Binding this site on a ricin B lectin domain-containing protein from Cyanophyceae means covering exposed leucine and phenylalanine side chains that lie among charged residues and open loop backbone. An antibody Fv must bury the nonpolar surface while compensating the polar groups for the water they lose.

Target sequence: MPTLNGSYILKAEGAPTGVIDGKVYALLFEEQQSPEKWAITPVPASNEGVVTIQTSDRSKAWTVSSDQEQEQITVEGLNSNSPAPNQVFRIVWPEPDENRLIQLLTNSSSYGIGRNRIEDRSLLPKRIVSRPDGTEIPVWVCEALR

Starting Fv: VH: QVQLQESGPGLVKPSETLSLTCTVSGFSVSDYIWHWVRQAPGKGLEWLGVIDNDGRTHYNTPFTSRLTISVDTSKNQFSLKLSSVTAADTAVYYCARKRASYFEHWGQGTLVTVSS VL: EIVLTQSPDFQSVTPKEKVTITCRASQSNYYDLHWYQQKPDQSPKLLIKHVSILQSGIPSRFSGSGSGTDFTLTINSLEAEDAATYYCQQGSVVTTTFGQGTKLEIK

This is the structural model for those sequences.
Amino acid sequence: MPTLNGSYILKAEGAPTGVIDGKVYALLFEEQQSPEKWAITPVPASNEGVVTIQTSDRSKAWTVSSDQEQEQITVEGLNSNSPAPNQVFRIVWPEPDENRLIQLLTNSSSYGIGRNRIEDRSLLPKRIVSRPDGTEIPVWVCEALR
Amino acid sequence: QVQLQESGPGLVKPSETLSLTCTVSGFSVSDYIWHWVRQAPGKGLEWLGVIDNDGRTHYNTPFTSRLTISVDTSKNQFSLKLSSVTAADTAVYYCARKRASYFEHWGQGTLVTVSS
Amino acid sequence: EIVLTQSPDFQSVTPKEKVTITCRASQSNYYDLHWYQQKPDQSPKLLIKHVSILQSGIPSRFSGSGSGTDFTLTINSLEAEDAATYYCQQGSVVTTTFGQGTKLEIK
Repeated sequence: MPTLNGSYILKAEGAPTGVIDGKVYALLFEEQQSPEKWAITPVPASNEGVVTIQTSDRSKAWTVSSDQEQEQITVEGLNSNSPAPNQVFRIVWPEPDENRLIQLLTNSSSYGIGRNRIEDRSLLPKRIVSRPDGTEIPVWVCEALR
Repeated sequence: QVQLQESGPGLVKPSETLSLTCTVSGFSVSDYIWHWVRQAPGKGLEWLGVIDNDGRTHYNTPFTSRLTISVDTSKNQFSLKLSSVTAADTAVYYCARKRASYFEHWGQGTLVTVSS
Repeated sequence: EIVLTQSPDFQSVTPKEKVTITCRASQSNYYDLHWYQQKPDQSPKLLIKHVSILQSGIPSRFSGSGSGTDFTLTINSLEAEDAATYYCQQGSVVTTTFGQGTKLEIK
């Protein structure tokens, strides 16, 4: 299984993601906001696929504030030598031959991460949340940058 | 099962307003965002615009001055009005729903001819 | 605004041959690209979503690839029923752009 290490665009159901007011969203309008180029780094001495996901300048990291479903992913400060448990995520490859396709899970409780489905009826940016337990785990498209 | 059905006049005179309705079955029109797409005879697909549950719209740039999309929740319908039509607006008109960023549900399409 | 340009506009093809259709975006915007098949007097039918994922029920002879601005639809062994017009599409949940279409006919 390949691991992610480098700079990436993460697309939630066809929409690139970025940061609005410290929170992670799927972005709807290309002209209004550029997607974040996420820095994905394996966590040392962890199981394969365990990563931090940081802003392009590495100043902040994906964070789930509580280990509960329906929590919006935020970006918060990170100690890169000792990332907090709520700043570590697991990557799963649902299709072994399609390394662009990933699922993202909270590390502790294995909640799938994706768009908040209640907002599918709106043209506003979509919150990226820990999804309810037992629901379908969304598939992300992960595009490597170099 | 989601079903989308276009309805409206098949013939519209130049300079008048083209008006179409899409009737939604299987889902509430309030629960999704809805698109209109058209296709002139022998030509490609052309996206017209979209509406959400609060009435927010976004129109393809060439149509911003002529296009109005609206929703009628009591009839479970959404509608298209295109003003000041010319022969160039002759097309098959589709209503459609995206899943994520791809179109999964399409109406069967209705031909509208703009002619004197 | 993104323009999608397909090549070729038209191709006369022989059954069992490999067919390649390209779609080029005028600039990279990182939104996914999708492919549709349309037969005469029918609504478009989704073939491939998210660049390379076959829609359920689509034969494995269809495949997609690409990244950035350059994308390809491939039919590895053409069948007679594959004569149709093919469209690429890119956009977010809100906005949408279609390529101009590629028509395939059987020789």

All structures and outcomes here are computed rather than measured, with each mutant ranked by the interface of its predicted complex. Binder residues are marked HC (heavy chain) or LC (light chain), and unmarked residues belong to the target. Numbering is sequential along each chain and follows no antibody scheme.

In the starting design, which is the first running best, CDR-H1 and CDR-H2 meet R121 to L124, CDR-H3 lies against E13 and G14, and the LC reaches K11, L28, F29 and L101.

## Mutant 1: HC N53T

HC N53T, in CDR-H2, leaves predicted binding about the same, and the edit is not kept. Threonine, like asparagine, rests against R121 and shares a main-chain hydrogen bond with it, an interaction that needs no particular side chain.

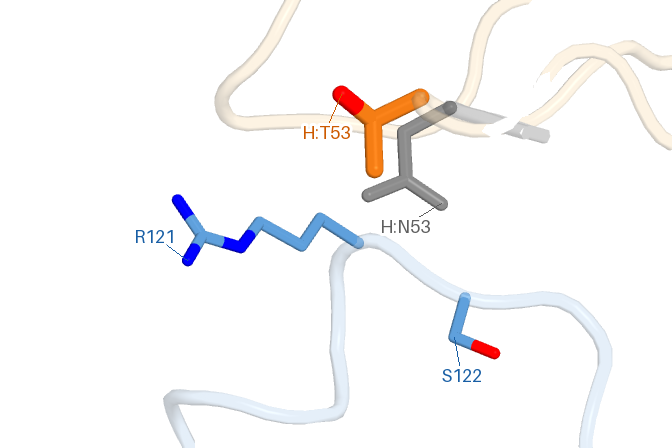
HC N53T beside R121 and S122, with the old side chain gray, the new one orange and target residues blue. These views use one predicted model apiece and draw its polar contacts as dashes; the text follows the consensus of the predictions, so the two can differ.

## Mutant 2: HC I33V and HC N53T

Pairing HC I33V in CDR-H1 with HC N53T comes out level in the prediction, so the start remains the running best. Valine is a carbon shorter than isoleucine but still touches R121, S122 and L123, which suggests that either branched side chain covers this patch adequately.

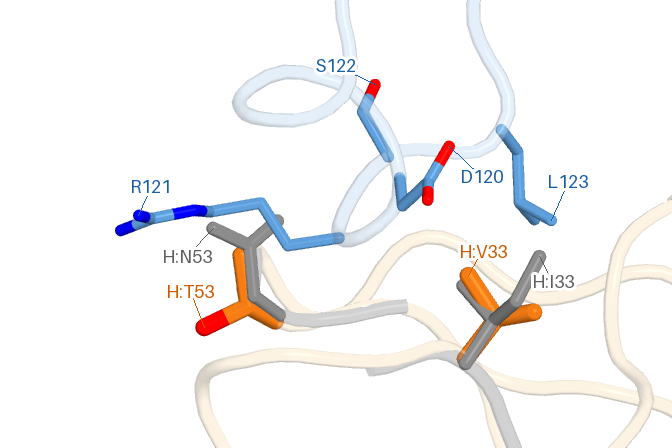
HC I33V and HC N53T with target residues D120 to L123.

## Mutant 3: HC N53T and HC R56Y

With HC N53T and HC R56Y, both in CDR-H2, predicted binding is weaker. HC R56 lies against L124 in the running best, but the mutant cannot be placed reliably, so its contacts are unknown. Because HC N53T alone is neutral, suspicion falls on exchanging a flexible cation for a rigid ring.

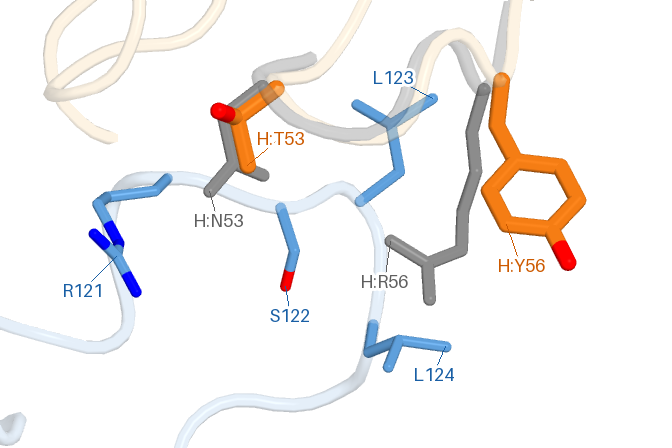
HC N53T and HC R56Y with target residues R121 to L124.

## Mutant 4: HC D31S and HC A100T

HC D31S in CDR-H1, combined with HC A100T in CDR-H3, comes out behind in the prediction. The aspartate's salt bridge to R121 gives way to a glancing contact, while threonine touches E13 as alanine does. LC Y31 also loses its hydrogen bond to the L27 backbone, and LC D32 sits near the like-charged E143. The lost ion pair is a plausible cost, although either edit could contribute.

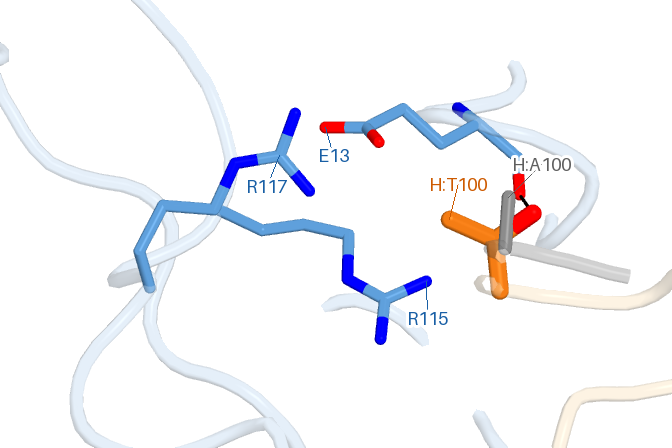
HC A100T near E13, R115 and R117.

## Mutant 5: HC D52H and HC R56F

Predicted binding is far weaker with the CDR-H2 edits HC D52H and HC R56F. In the running best, HC D52 fits against S122 and L123 and hydrogen-bonds to the L123 backbone, while HC R56 meets L124. The rings may disrupt this fit, but the mutant has no dependable pose to show how.

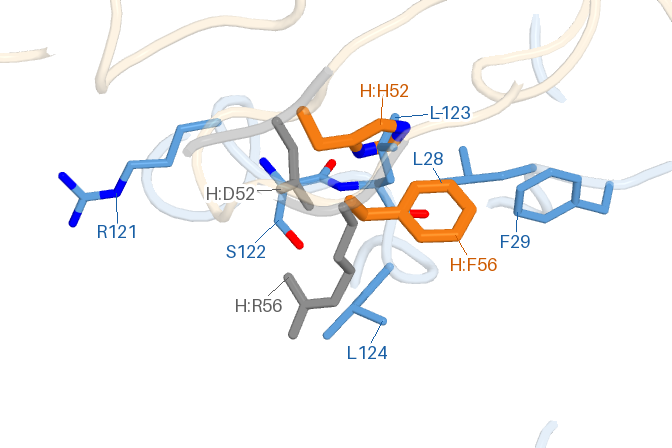
HC D52H and HC R56F, laid onto the earlier design's pose, near L28, F29 and R121 to L124.

## Mutant 6: HC D31A

HC D31A alone falls behind in the prediction. The mutant's placement is uncertain, but a methyl group cannot replace the carboxylate that pairs with R121. That salt bridge therefore probably helps hold the starting pose.

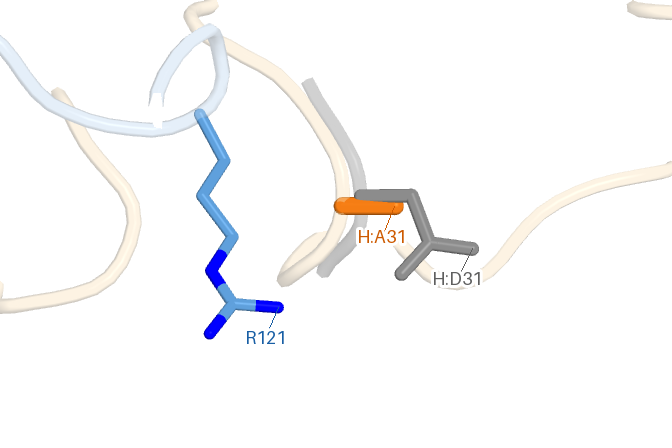
HC D31A beside R121.

## Mutant 7: HC A100S

HC A100S comes out ahead in the prediction and becomes the running best. Serine keeps alanine's contact with E13 and adds hydrogen bonds to the backbone of E13 and G14. LC Y31 meanwhile loses its contacts with A15 and L27, and LC D32 leaves G14. A small hydroxyl that satisfies exposed loop backbone apparently outweighs those losses.

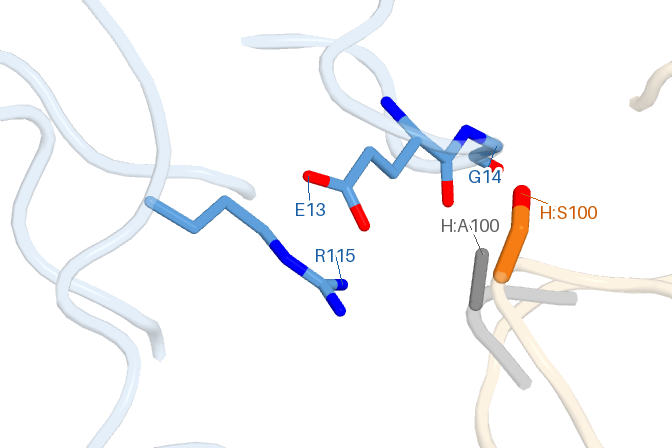
HC A100S near E13, G14 and R115.

## Mutant 8: HC D52I and LC V51D

HC D52I together with LC V51D, in CDR-L2, makes predicted binding far weaker, and no trustworthy pose emerges. Isoleucine cannot reproduce the aspartate's hydrogen bond to the L123 backbone. LC V51 only grazes R100, so a carboxylate there has no assured partner. The two possible costs cannot be separated.

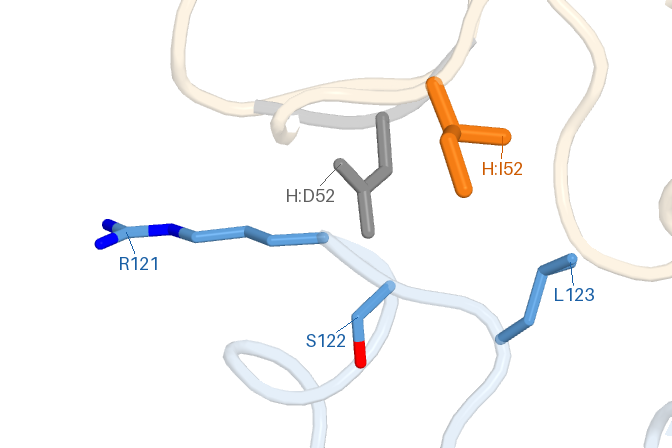
HC D52I beside R121, S122 and L123.

## Mutant 9: HC N53V and HC R99S

The mutant carrying HC N53V and the CDR-H3 edit HC R99S comes out far ahead in the prediction, and both edits are carried forward. Valine preserves the packing and main-chain hydrogen bond with R121. Whereas HC R99 only brushes E136, HC S99 hydrogen-bonds through its backbone to R115. LC V93 gains a main-chain hydrogen bond with G14, while the bonds from LC H50 to R100 and LC S92 to L28 disappear. Removing a long cation near R115 may let the loop settle, though neither edit is tested alone.

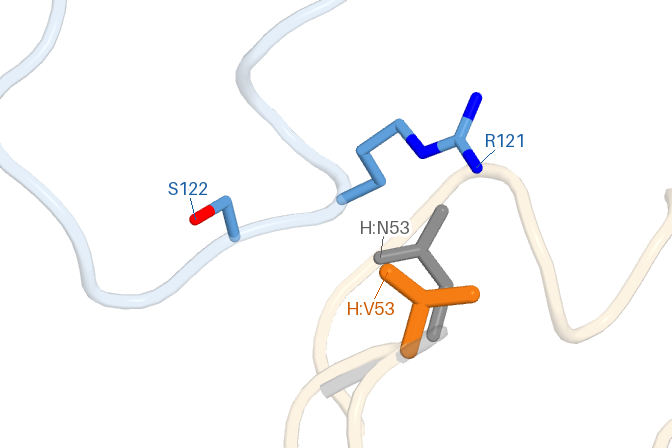
HC N53V beside R121 and S122.

## Mutant 10: HC S100Y

HC S100Y drops far behind in the prediction. Tyrosine still touches E13, but LC V93 loses its bond with G14, while LC Y31 meets P16 and LC S92 regains its bond to L28. The ring seems too large for this position and may shift the neighbouring LC.

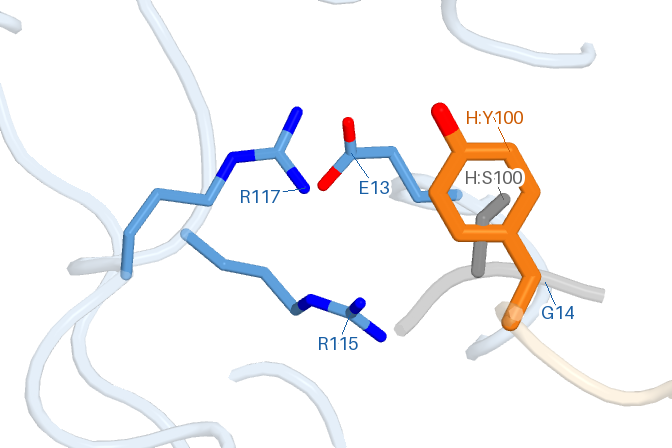
HC S100Y among E13, G14, R115 and R117.

## Mutant 11: HC D31N and HC S100T

Predicted binding is weaker when HC D31N accompanies HC S100T. In the running best, HC D31 shares a main-chain hydrogen bond with R121, whereas asparagine merely skims D120 and R121. Threonine likewise makes only marginal contact with E13 and R115. The LC shifts much as it does with HC S100Y, again losing the G14 bond, which hints that extra bulk at HC position 100 contributes.

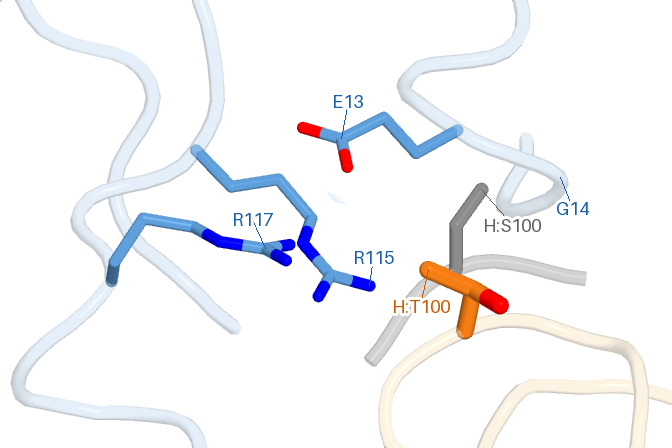
HC S100T among E13, G14, R115 and R117.

## Mutant 12: HC Y32H and LC N29V

With HC Y32H in CDR-H1 and LC N29V in CDR-L1, predicted binding is stronger, and this mutant becomes the running best. Tyrosine's packing against D120 gives way to histidine's faint contact with D120 and R121. LC N29 scarcely reaches E143, and valine has no consistent target contact. LC V93 gains packing against G14, but the contacts at the edited positions do not explain the improvement.

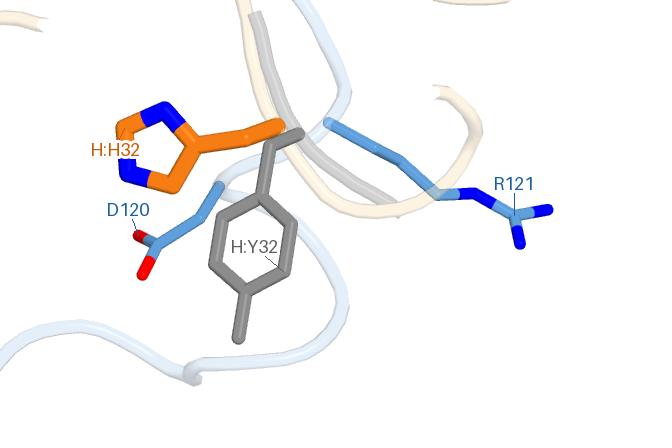
HC Y32H beside D120 and R121.

## Mutant 13: HC D31K and LC V93I

HC D31K with the CDR-L3 edit LC V93I comes out far behind in the prediction. In the running best, HC D31 only lightly touches D120 and R121, while LC V93 nestles against G14 and L28 and bonds to the G14 backbone. Lysine might repel R121 and isoleucine might crowd G14, but the mutant's pose is too uncertain to confirm either.

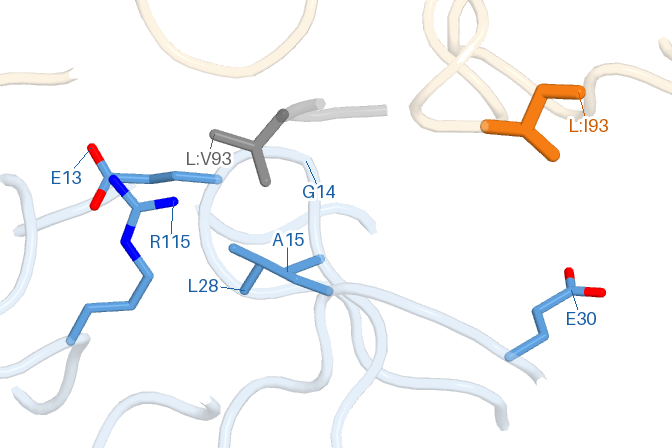
LC V93I, laid onto the earlier design's pose, near E13, G14, A15 and L28.

## Mutant 14: HC V53T and LC I53F

HC V53T and the CDR-L2 edit LC I53F together give far weaker predicted binding. Threonine retains valine's contacts with R121. Phenylalanine keeps isoleucine's contacts with E95 and L101 and also reaches E98. A larger nonpolar group may shield these carboxylates from water without compensation, although the pairing leaves the cause unresolved.

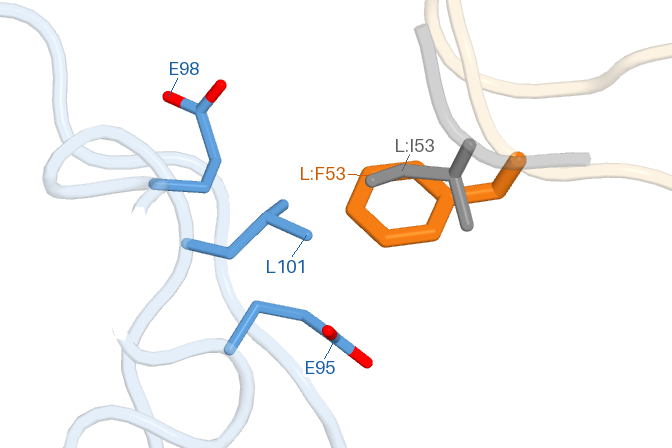
LC I53F near E95, E98 and L101.

## What the target asks of a binder

Mutant 12 ranks highest overall, with a confidently modelled interface and far stronger predicted binding than the start. It carries HC Y32H, HC N53V, HC R99S, HC A100S and LC N29V.

Final sequence: VH: QVQLQESGPGLVKPSETLSLTCTVSGFSVSDHIWHWVRQAPGKGLEWLGVIDVDGRTHYNTPFTSRLTISVDTSKNQFSLKLSSVTAADTAVYYCARKSSSYFEHWGQGTLVTVSS VL: EIVLTQSPDFQSVTPKEKVTITCRASQSVYYDLHWYQQKPDQSPKLLIKHVSILQSGIPSRFSGSGSGTDFTLTINSLEAEDAATYYCQQGSVVTTTFGQGTKLEIK

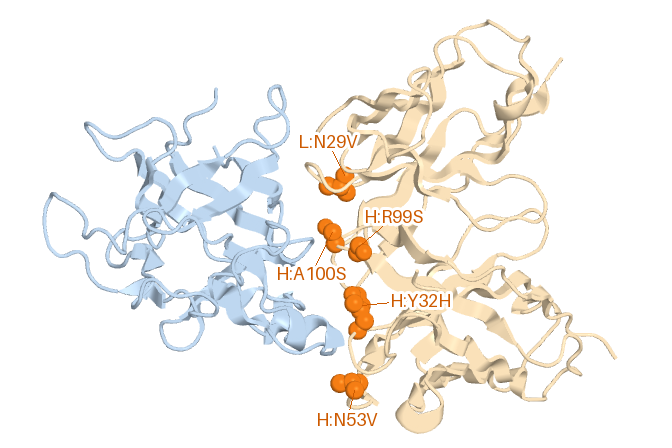
The final complex, with the target pale blue, the binder pale orange and side chains that differ from the start as orange spheres.

Along D120 to L124, the predictions favor compact packing combined with backbone hydrogen bonds: isoleucine or valine at HC 33, aspartate at HC 52, a small residue such as valine at HC 53, and arginine at HC 56. Near E13, G14 and R115, they favor serine at HC 100 and, on the evidence of a paired edit, at HC 99.

In the final model, LC V93 and LC V94 cover G14, L28 and F29, LC D32 pairs with K11, and LC I53 meets L101. The rings of LC Y30 and LC Y31 now lie against R100 and V141, although no edit tests them.

The predictions disfavor bulk at HC 100 and loss of the aspartate at HC 31, even though its salt bridge does not persist. Paired edits also argue, less directly, against replacing HC D52, placing aromatic rings at HC 56 or LC 53, introducing an acid at LC 51, or enlarging LC V93.